Side-chain substitutions in a nanobody against a BrnT family toxin

The target was a BrnT family toxin from Pseudomonadota: MEITFDPAKDATNKRKHGCSLADAARFDWDTLIYEVDSRFDYGETRYRGLGYIGDRLHQVGFTFEGEAFRAISLRKANRREVRAYEQGNAST

The starting binder was a nanobody (VHH): EVQLVESGGGLVQPGGSLTLSCAASGSTSGLYVMAWYRQAPGKKRELVAGIDRGGPPLYMDSVKGRFTISRDNAKNSVYLQMNSLRAEDTAVYYCAADDSELPPFEYYWGQGTLVTVSS

A model of the two together, with the target as the first chain:
């Protein structure tokens, strides 16, 4: 998975969330659940996803640049997101 | 309410090909992302590929170059062309879809279709 990010967004993400957008390279992509992010009009199609880095669920905001994955935000998942992931993506 | 029905699974030899289909029915106007997941015995369900209505497809590295996801928005259907199949592709394949009317990060799920790759 090729991953890019904007250094200015990375600086903002570090201040807000305490982690680097570069950490998206450690994301376990086969655990991903993602959707179109329709909360705002971003002027481009944006997605948000949940998946694991290590044993901790994270939320990633992203878009596609051509075939590359551009990380926009990355943070630990909140309690509601953990519940949704466990309920909606539970396997037998 | 939306229902997803997968089809096209079966037994195939290594190196063979299969096409999986998933048809959505019901109130389908709110569907955005449609995706294929798979689950092998004793393993967690994993993403294989996904596609929204107009965006580029997303593939996991393990299937990139071998599998192609495509979508027919008019038929509310998603397809997975699987080529160069390997024993490790053996799994139940599930169709999934998000819906603007579902809570965030919840999907509709199909019943699954079994793909067995064996000599």
């Amino acid at each position: 998975m090729e991953i890019t990010f904007d250094p200015a967004k990375d600086a903002t993400n570090k201040r807000k969330h305490g982690c680097s957008l570069a950490d998206a390279a450690r994301f376990d992509w086969d655990t991903l659940i993602y959707e179109v992010d329709s909360r705002f009009d971003y002027g481009e199609t944006r997605y948000r996803g949940l998946g694991y880095i290590g044993d901790r669920l994270h939320q990633v905001g992203f878009t596609f640049e051509g075939e590359a994955f551009r990380a926009i935000s990355l943070r630990k998942a909140n309690r509601r997101e953990v519940r949704a992931y466990e309920q909606g993506n539970a396997s037998t | 309410e939306v229902q997803l029905v997968e089809s096209g699974g079966g037994l195939v030899q290594p190196g063979g090909s299969l096409t999986l289909s998933c048809a959505a029915s019901g109130s389908t106007s709110g569907l955005y992302v449609m995706a294929w997941y798979r689950q092998a015995p004793g393993k967690k369900r994993e993403l294989v590929a996904g596609i929204d209505r107009g965006g580029p497809p997303l593939y996991m590295d393990s299937v990139k170059g071998r599998f192609t996801i495509s979508r027919d928005n008019a038929k509310n259907s998603v397809y997975l062309q699987m080529n160069s199949l390997r024993a490790e592709d053996t799994a139940v394949y599930y169709c999934a879809a998000d819906d603007s009317e579902l809570p965030p990060f919840e999907y509709y799920w199909g019943q699954g279709t079994l793909v067995t790759v064996s000599s």

The site centered on the toxin strand running from Ile33 to Val36, together with neighboring strands and helices. The nanobody's CDR1 lay against that strand, CDR2 reached toward toxin Tyr47 and Phe64, CDR3 covered the area around toxin Glu35 and Leu50, and the framework met toxin Asp30 and Leu32. Residues are numbered sequentially along each chain, not by an antibody scheme.

Every structure and binding outcome here was computed rather than measured. Each variant was built on, and compared with, the best design so far, called the baseline.

1. Phe105→Lys in CDR3 was predicted to be very harmful. The phenylalanine had rested against toxin Ile33, Glu35, Arg48, Gly49, Leu50 and Glu81, whereas the lysine variant could not be placed reliably. A flexible, charged chain was probably a poor stand-in for a broad, nonpolar ring.

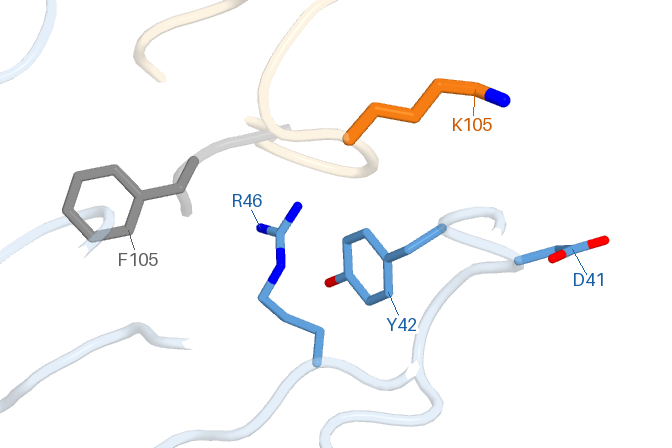
Phe105→Lys near toxin Asp41, Tyr42 and Arg46, with the previous binder overlaid, the old side chain in gray, the new one in orange and toxin residues in blue. In every panel, a dashed line is a polar contact in that particular model; the text follows the consensus of the predictions, so the two can differ.

2. With Glu101→Asn in CDR3, computed binding went up, and this variant became the baseline. Neither residue touched the toxin consistently, and binder Tyr32 eased away from toxin Val36, so the contacts did not explain the gain. Shedding a negative charge may have suited a site with several acidic residues.

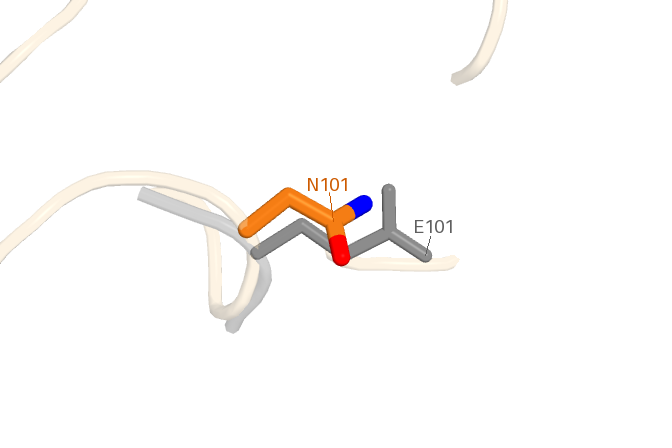
Glu101→Asn, with no toxin residue close enough to be drawn.

3. Tyr32→Asp in CDR1 sent computed binding sharply down. The tyrosine had only grazed toxin Val36, yet with aspartate no dependable binding arrangement emerged. So light a contact hardly accounted for the loss, but the added charge may have mattered, since binder Asp98 already sat near toxin Glu35.

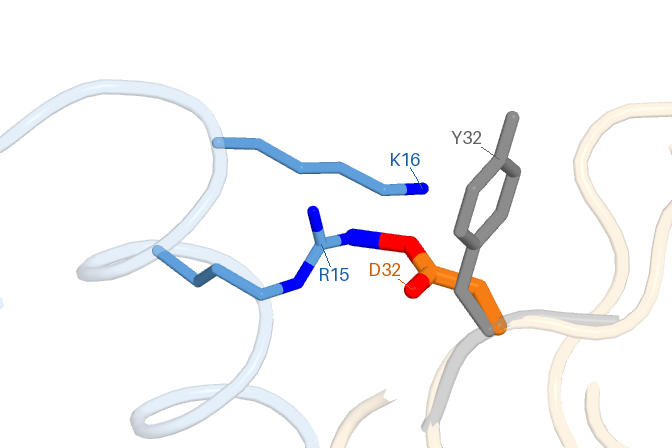
Tyr32→Asp near toxin Arg15 and Lys16, with the previous binder overlaid.

4. Pro56→Ile in CDR2 was predicted to be helpful and was carried forward. Both residues leaned on toxin Phe64, but the larger, branched isoleucine may have fitted the ring better. The gain came even though binder Ile51 lost a backbone hydrogen bond to toxin Tyr34 and binder Met60 lost contact with toxin Asp30.

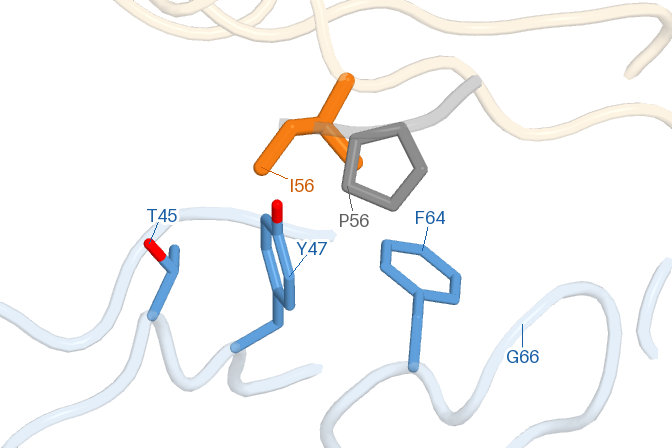
Pro56→Ile with toxin Thr45, Tyr47, Phe64 and Gly66.

5. Computed binding fell steeply with Phe105→Val. Valine kept the backbone hydrogen bond to toxin Glu35, added one to Asn89 and touched Ile33, Glu35 and Leu50, but it no longer reached Arg48, Gly49 or Glu81. Being nonpolar was apparently not enough without the ring's size.

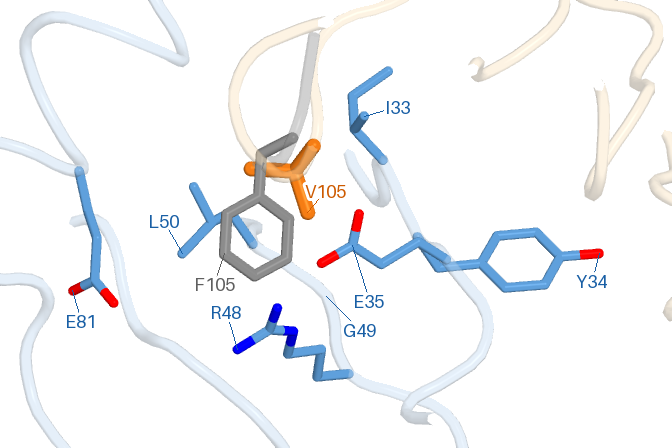
Phe105→Val among toxin Ile33, Glu35, Arg48, Gly49, Leu50 and Glu81.

6. Leu31→Ile, Tyr32→Asp and Asp98→Ser together raised computed binding, and all three entered the baseline. Binder position 31 made no lasting contact before or after, and Asp32 lay against toxin Val36 as the tyrosine had. Ser98 only brushed toxin Tyr34 and Glu35, but it removed a negative charge from beside that glutamate. This relief may be why Asp32, very harmful alone in variant 3, was tolerated here, although no single substitution could be given the credit.

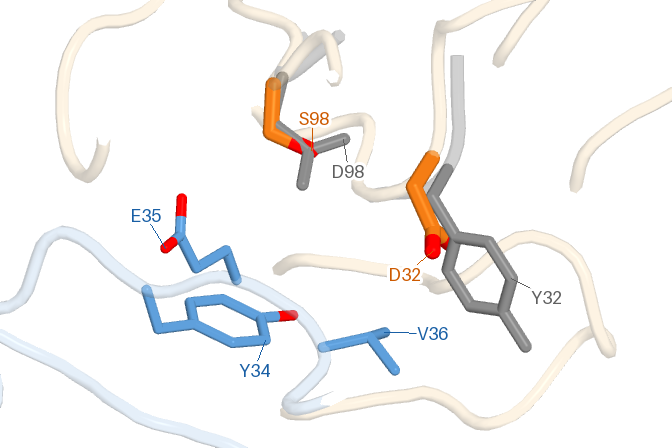
Asp98→Ser and Tyr32→Asp beside toxin Tyr34, Glu35 and Val36.

7. Pro104→Tyr in CDR3 was predicted to be harmful. Proline had skimmed toxin Glu35 and Ala84, while tyrosine lay against toxin Arg48 and hydrogen-bonded to it. Binder Tyr37 and Trp109 gained contact with toxin Ile33, but binder Glu106 and Tyr107 lost their packing against toxin Ala84 and Tyr34, respectively. The new bond may have come at the cost of the loop's fit.

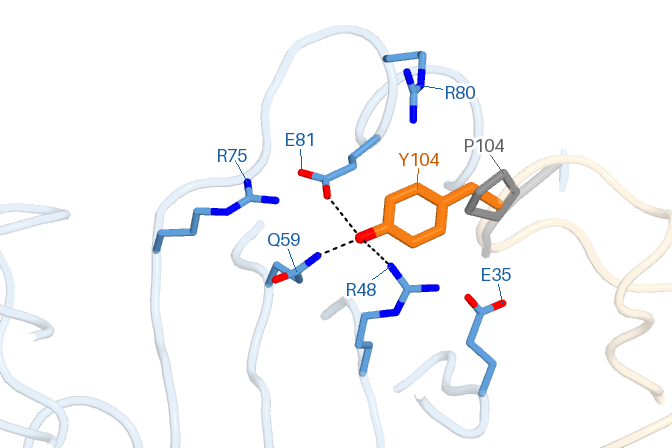
Pro104→Tyr with toxin Glu35, Arg48, Gln59, Arg75, Arg80 and Glu81.

8. Leu58→Asn in CDR2 lowered computed binding. Leucine had nestled into an aromatic patch formed by toxin Tyr34, Phe62, Phe64 and Phe69, and asparagine kept only Phe64 and Phe69. A polar amide likely gave up contact with water there and got little in return.

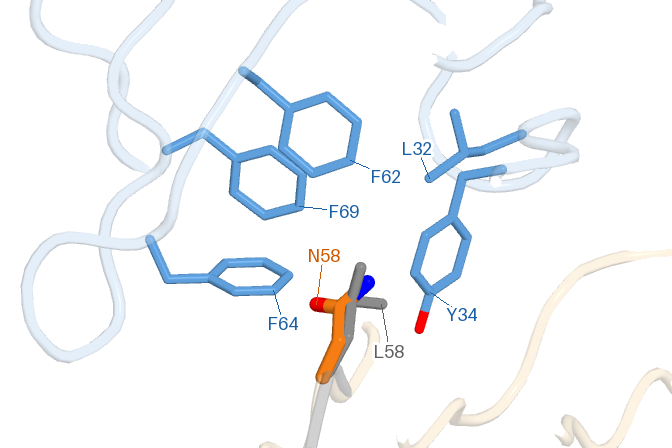
Leu58→Asn with toxin Leu32, Tyr34, Phe62, Phe64 and Phe69.

9. Leu58→Asp was predicted to be severely harmful. Where leucine had sat among the toxin's aromatic rings, aspartate left the nanobody without a convincing placement. This fitted the general rule that burying a charge costs more than burying a neutral amide.

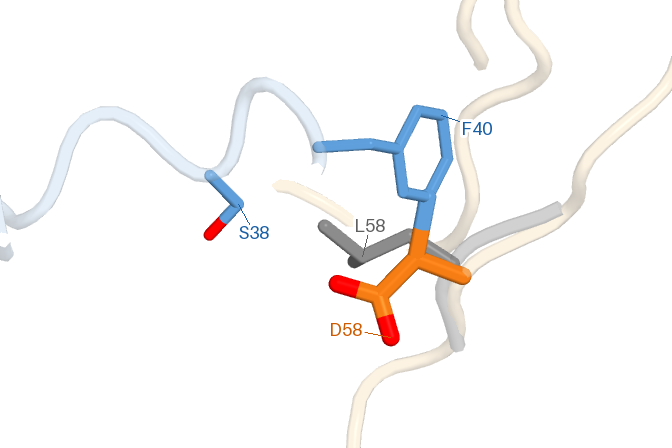
Leu58→Asp near toxin Ser38 and Phe40, with the previous binder overlaid.

10. Tyr107→Leu in CDR3 was predicted to be harmless, though no better, so the baseline stayed. Leucine kept the contact with toxin Ile33 but gave up those with Tyr34 and Asn89, hydrogen bonds included. Among other shifts, binder Tyr37 met toxin Ile33 and binder Arg45 bonded to the backbone of toxin Gly88, which may have compensated.

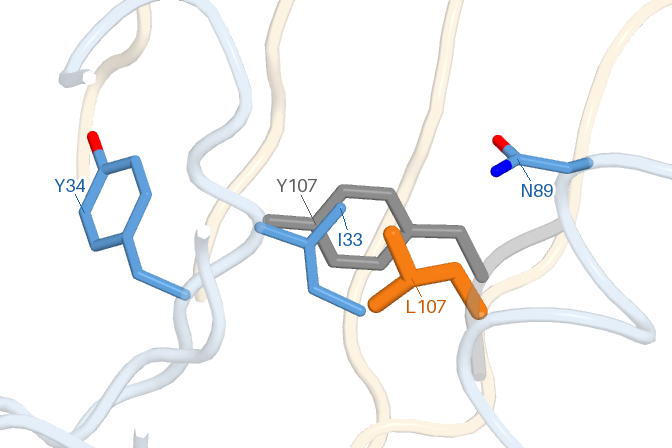
Tyr107→Leu beside toxin Ile33, Tyr34 and Asn89.

11. Val33→Ile in CDR1 left computed binding about level and was not kept. Both side chains rested on toxin Tyr34 and Glu35, suggesting room for an extra carbon but no reward for it.

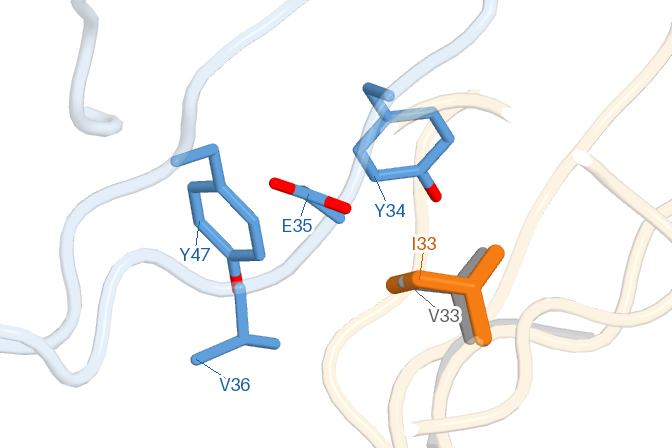
Binder Val33→Ile with toxin Tyr34, Glu35, Val36 and Tyr47.

12. Computed binding held steady with Pro104→Leu, and proline stayed in the baseline. Leucine made fuller contact with toxin Glu35 and reached Arg48, and binder Ile56 picked up toxin Thr45. As in variant 7, however, binder Tyr107 lost its packing against toxin Tyr34, so gains and losses may have canceled.

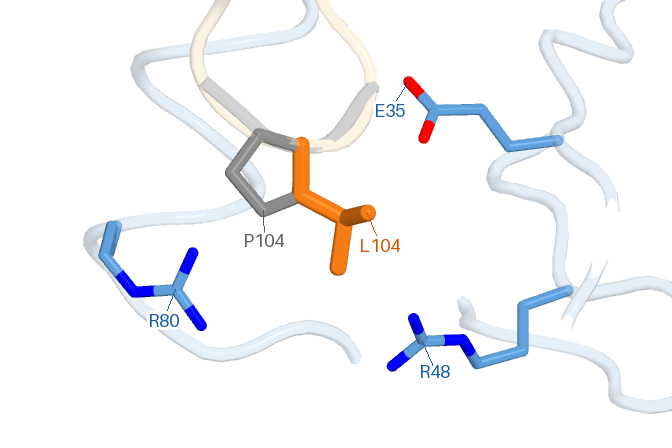
Pro104→Leu with toxin Glu35, Arg48 and Arg80.

13. The combination of Asp32→Trp, Gly50→Tyr and Leu58→Trp was predicted to be very harmful. The nanobody was modeled in a different position, with its Trp32 against toxin Ala8, Ala11 and Arg15, its Tyr50 hydrogen-bonded to toxin Asp10 and Lys14, and its Trp58 on toxin Phe5. The original interface probably could not hold so much added bulk, though no one substitution could be blamed.

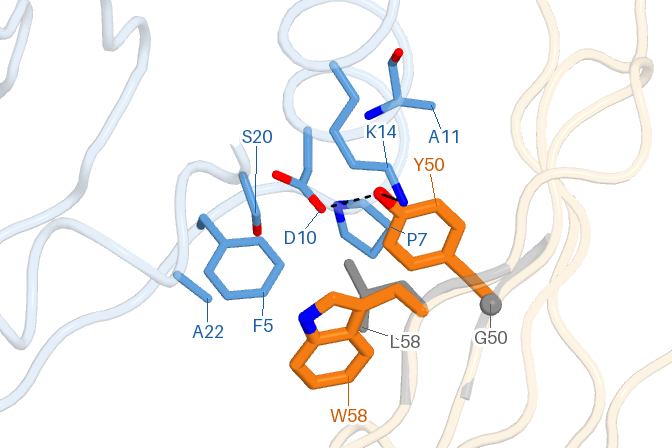
Leu58→Trp and Gly50→Tyr near toxin Phe5, Pro7, Asp10, Ala11 and Lys14, with the previous binder overlaid.

14. With Ile51→Phe, Glu106→Val and Tyr107→Trp, computed binding went down. Binder position 51 stayed in marginal contact with toxin Tyr34, while Val106 kept little of the glutamate's contact with the toxin helix at Ala84 and Gly88. Trp107 still covered toxin Ile33 and Tyr34 but lacked the tyrosine's hydrogen bonds, and binder Arg45 and Phe105 lost theirs to toxin Asn89. A looser hold on that helix was a plausible joint cause.

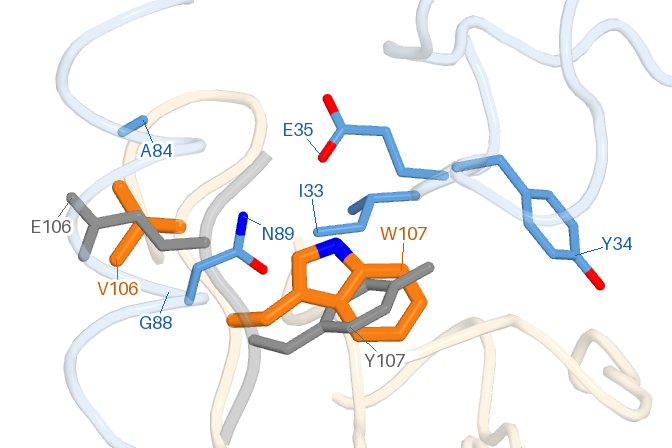
Tyr107→Trp and Glu106→Val with toxin Ile33, Tyr34, Ala84, Gly88 and Asn89.

15. Pro57→Glu in CDR2 was predicted to be neutral and was not adopted. Proline had only just reached toxin Phe64, and glutamate made no persistent contact, so its charge presumably stayed in water.

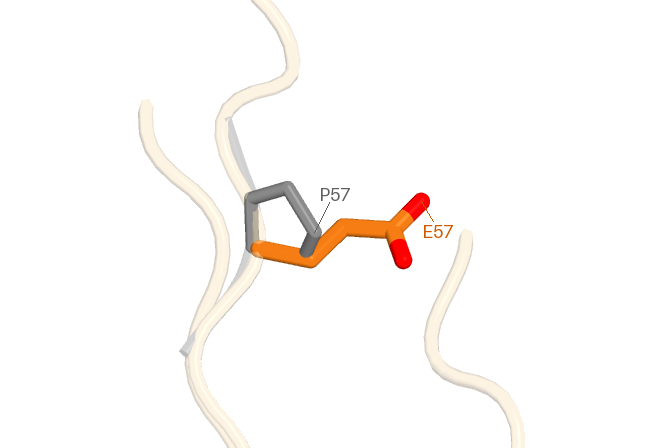
Pro57→Glu, with no toxin residue near enough to be shown.

16. Phe105→Gln, Glu106→Tyr and Tyr107→Gln together brought computed binding down. The broad footprint of binder position 105 shrank to toxin Leu50, while Tyr106 kept only toxin Ala84 and Gln107 only toxin Ile33. Hydrogen bonds to toxin Tyr34, Glu35 and Asn89 also disappeared. Losing the phenylalanine probably contributed, given variants 1 and 5.

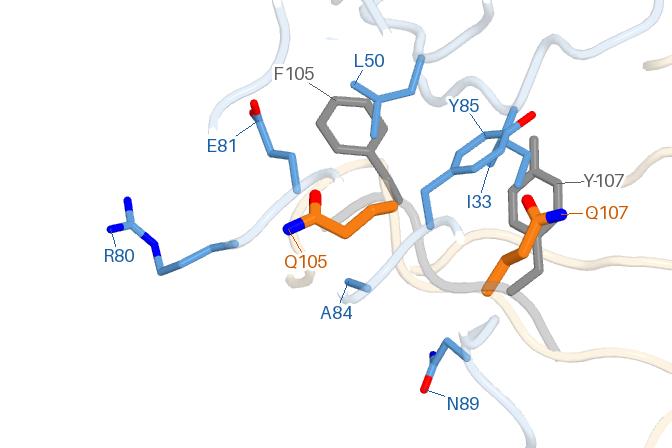
Phe105→Gln and Tyr107→Gln with toxin Ile33, Leu50, Glu81, Ala84 and Asn89.

17. Val33→Lys was predicted to be harmful. Lysine gained a hydrogen bond to the backbone of toxin Tyr34 but lost the valine's contact with Glu35, forming no salt bridge despite the opposite charge. Binder residues 105 to 107 also each lost some packing, suggesting that the long side chain disturbed CDR3.

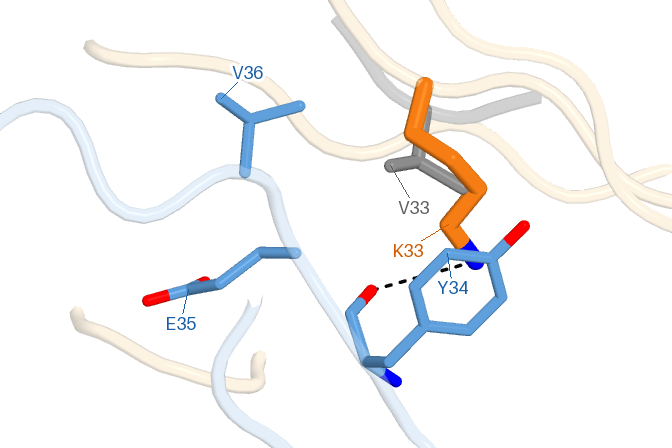
Binder Val33→Lys beside toxin Tyr34, Glu35 and Val36.

18. Val33→Tyr, Leu58→Val and Glu106→His produced a large drop in computed binding. The original residues had touched the toxin's central strand, aromatic patch and helix, respectively, and the variant yielded no trustworthy complex. Crowding at binder position 33 and a gap at 58 were possible causes, but the effects could not be separated.

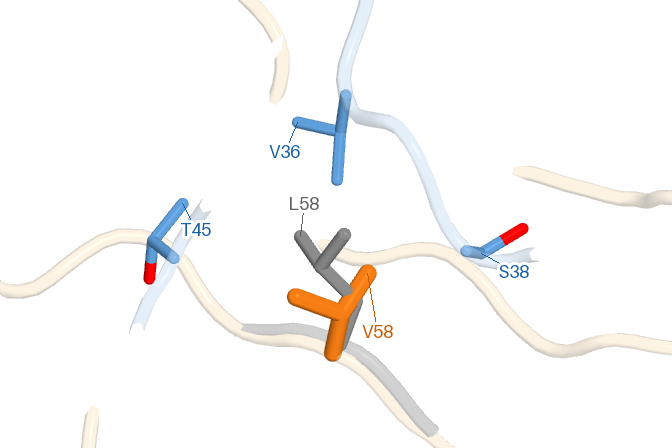
Leu58→Val near toxin Val36, Ser38 and Thr45, with the previous binder overlaid.

19. Ser98→Ala left computed binding essentially unchanged, and serine was retained. Both residues lightly touched toxin Tyr34 and Glu35, and binder Asp32 gained a hydrogen bond to the backbone of toxin Val36. The serine hydroxyl therefore seemed dispensable.

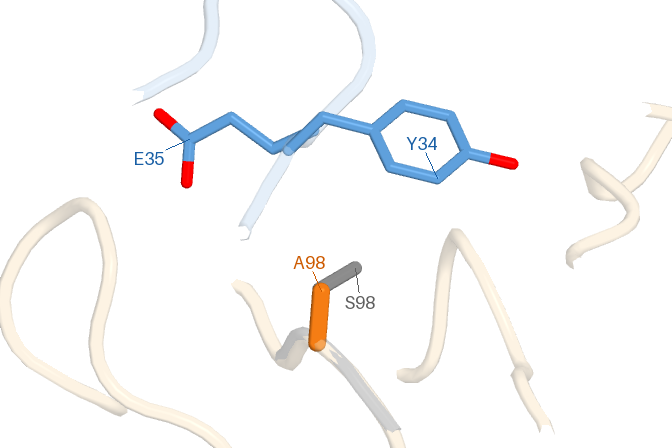
Ser98→Ala beside toxin Tyr34 and Glu35.

The best design overall was variant 6: EVQLVESGGGLVQPGGSLTLSCAASGSTSGIDVMAWYRQAPGKKRELVAGIDRGGIPLYMDSVKGRFTISRDNAKNSVYLQMNSLRAEDTAVYYCAASDSNLPPFEYYWGQGTLVTVSS

It carried Leu31→Ile, Tyr32→Asp, Pro56→Ile, Asp98→Ser and Glu101→Asn. Its computed binding was far better than that of the start, and its interface was predicted with confidence.

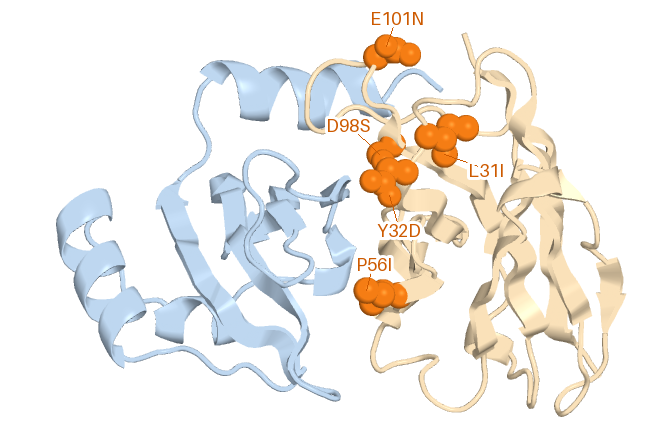
The whole final complex, with the toxin in pale blue, the nanobody in pale orange and the side chains that differ from the start as orange spheres.

Against this toxin, the predictions favored two nonpolar anchors on the binder: Phe105, spanning the surface around toxin Glu35, Arg48 and Leu50, and Leu58 in the aromatic patch, supported by Ile56 on toxin Phe64. They also favored valine or isoleucine at binder position 33 and tyrosine or leucine at 107, both against the central strand. The best models had a neutral residue at binder position 101 and a small, uncharged one at 98, though the latter's benefit was seen only in combination. Around this core, binder Tyr37, Arg45, Leu47, Asp52, Asp61 and Trp109 supplied hydrogen bonds but were never varied.

The predictions argued against small or charged replacements at binder position 105, polar ones at 58, lysine at 33, tyrosine at 104 and several bulky additions at once. They also suggested keeping negative charge away from toxin Glu35, and not trading the existing fit of CDR3 for a new hydrogen bond.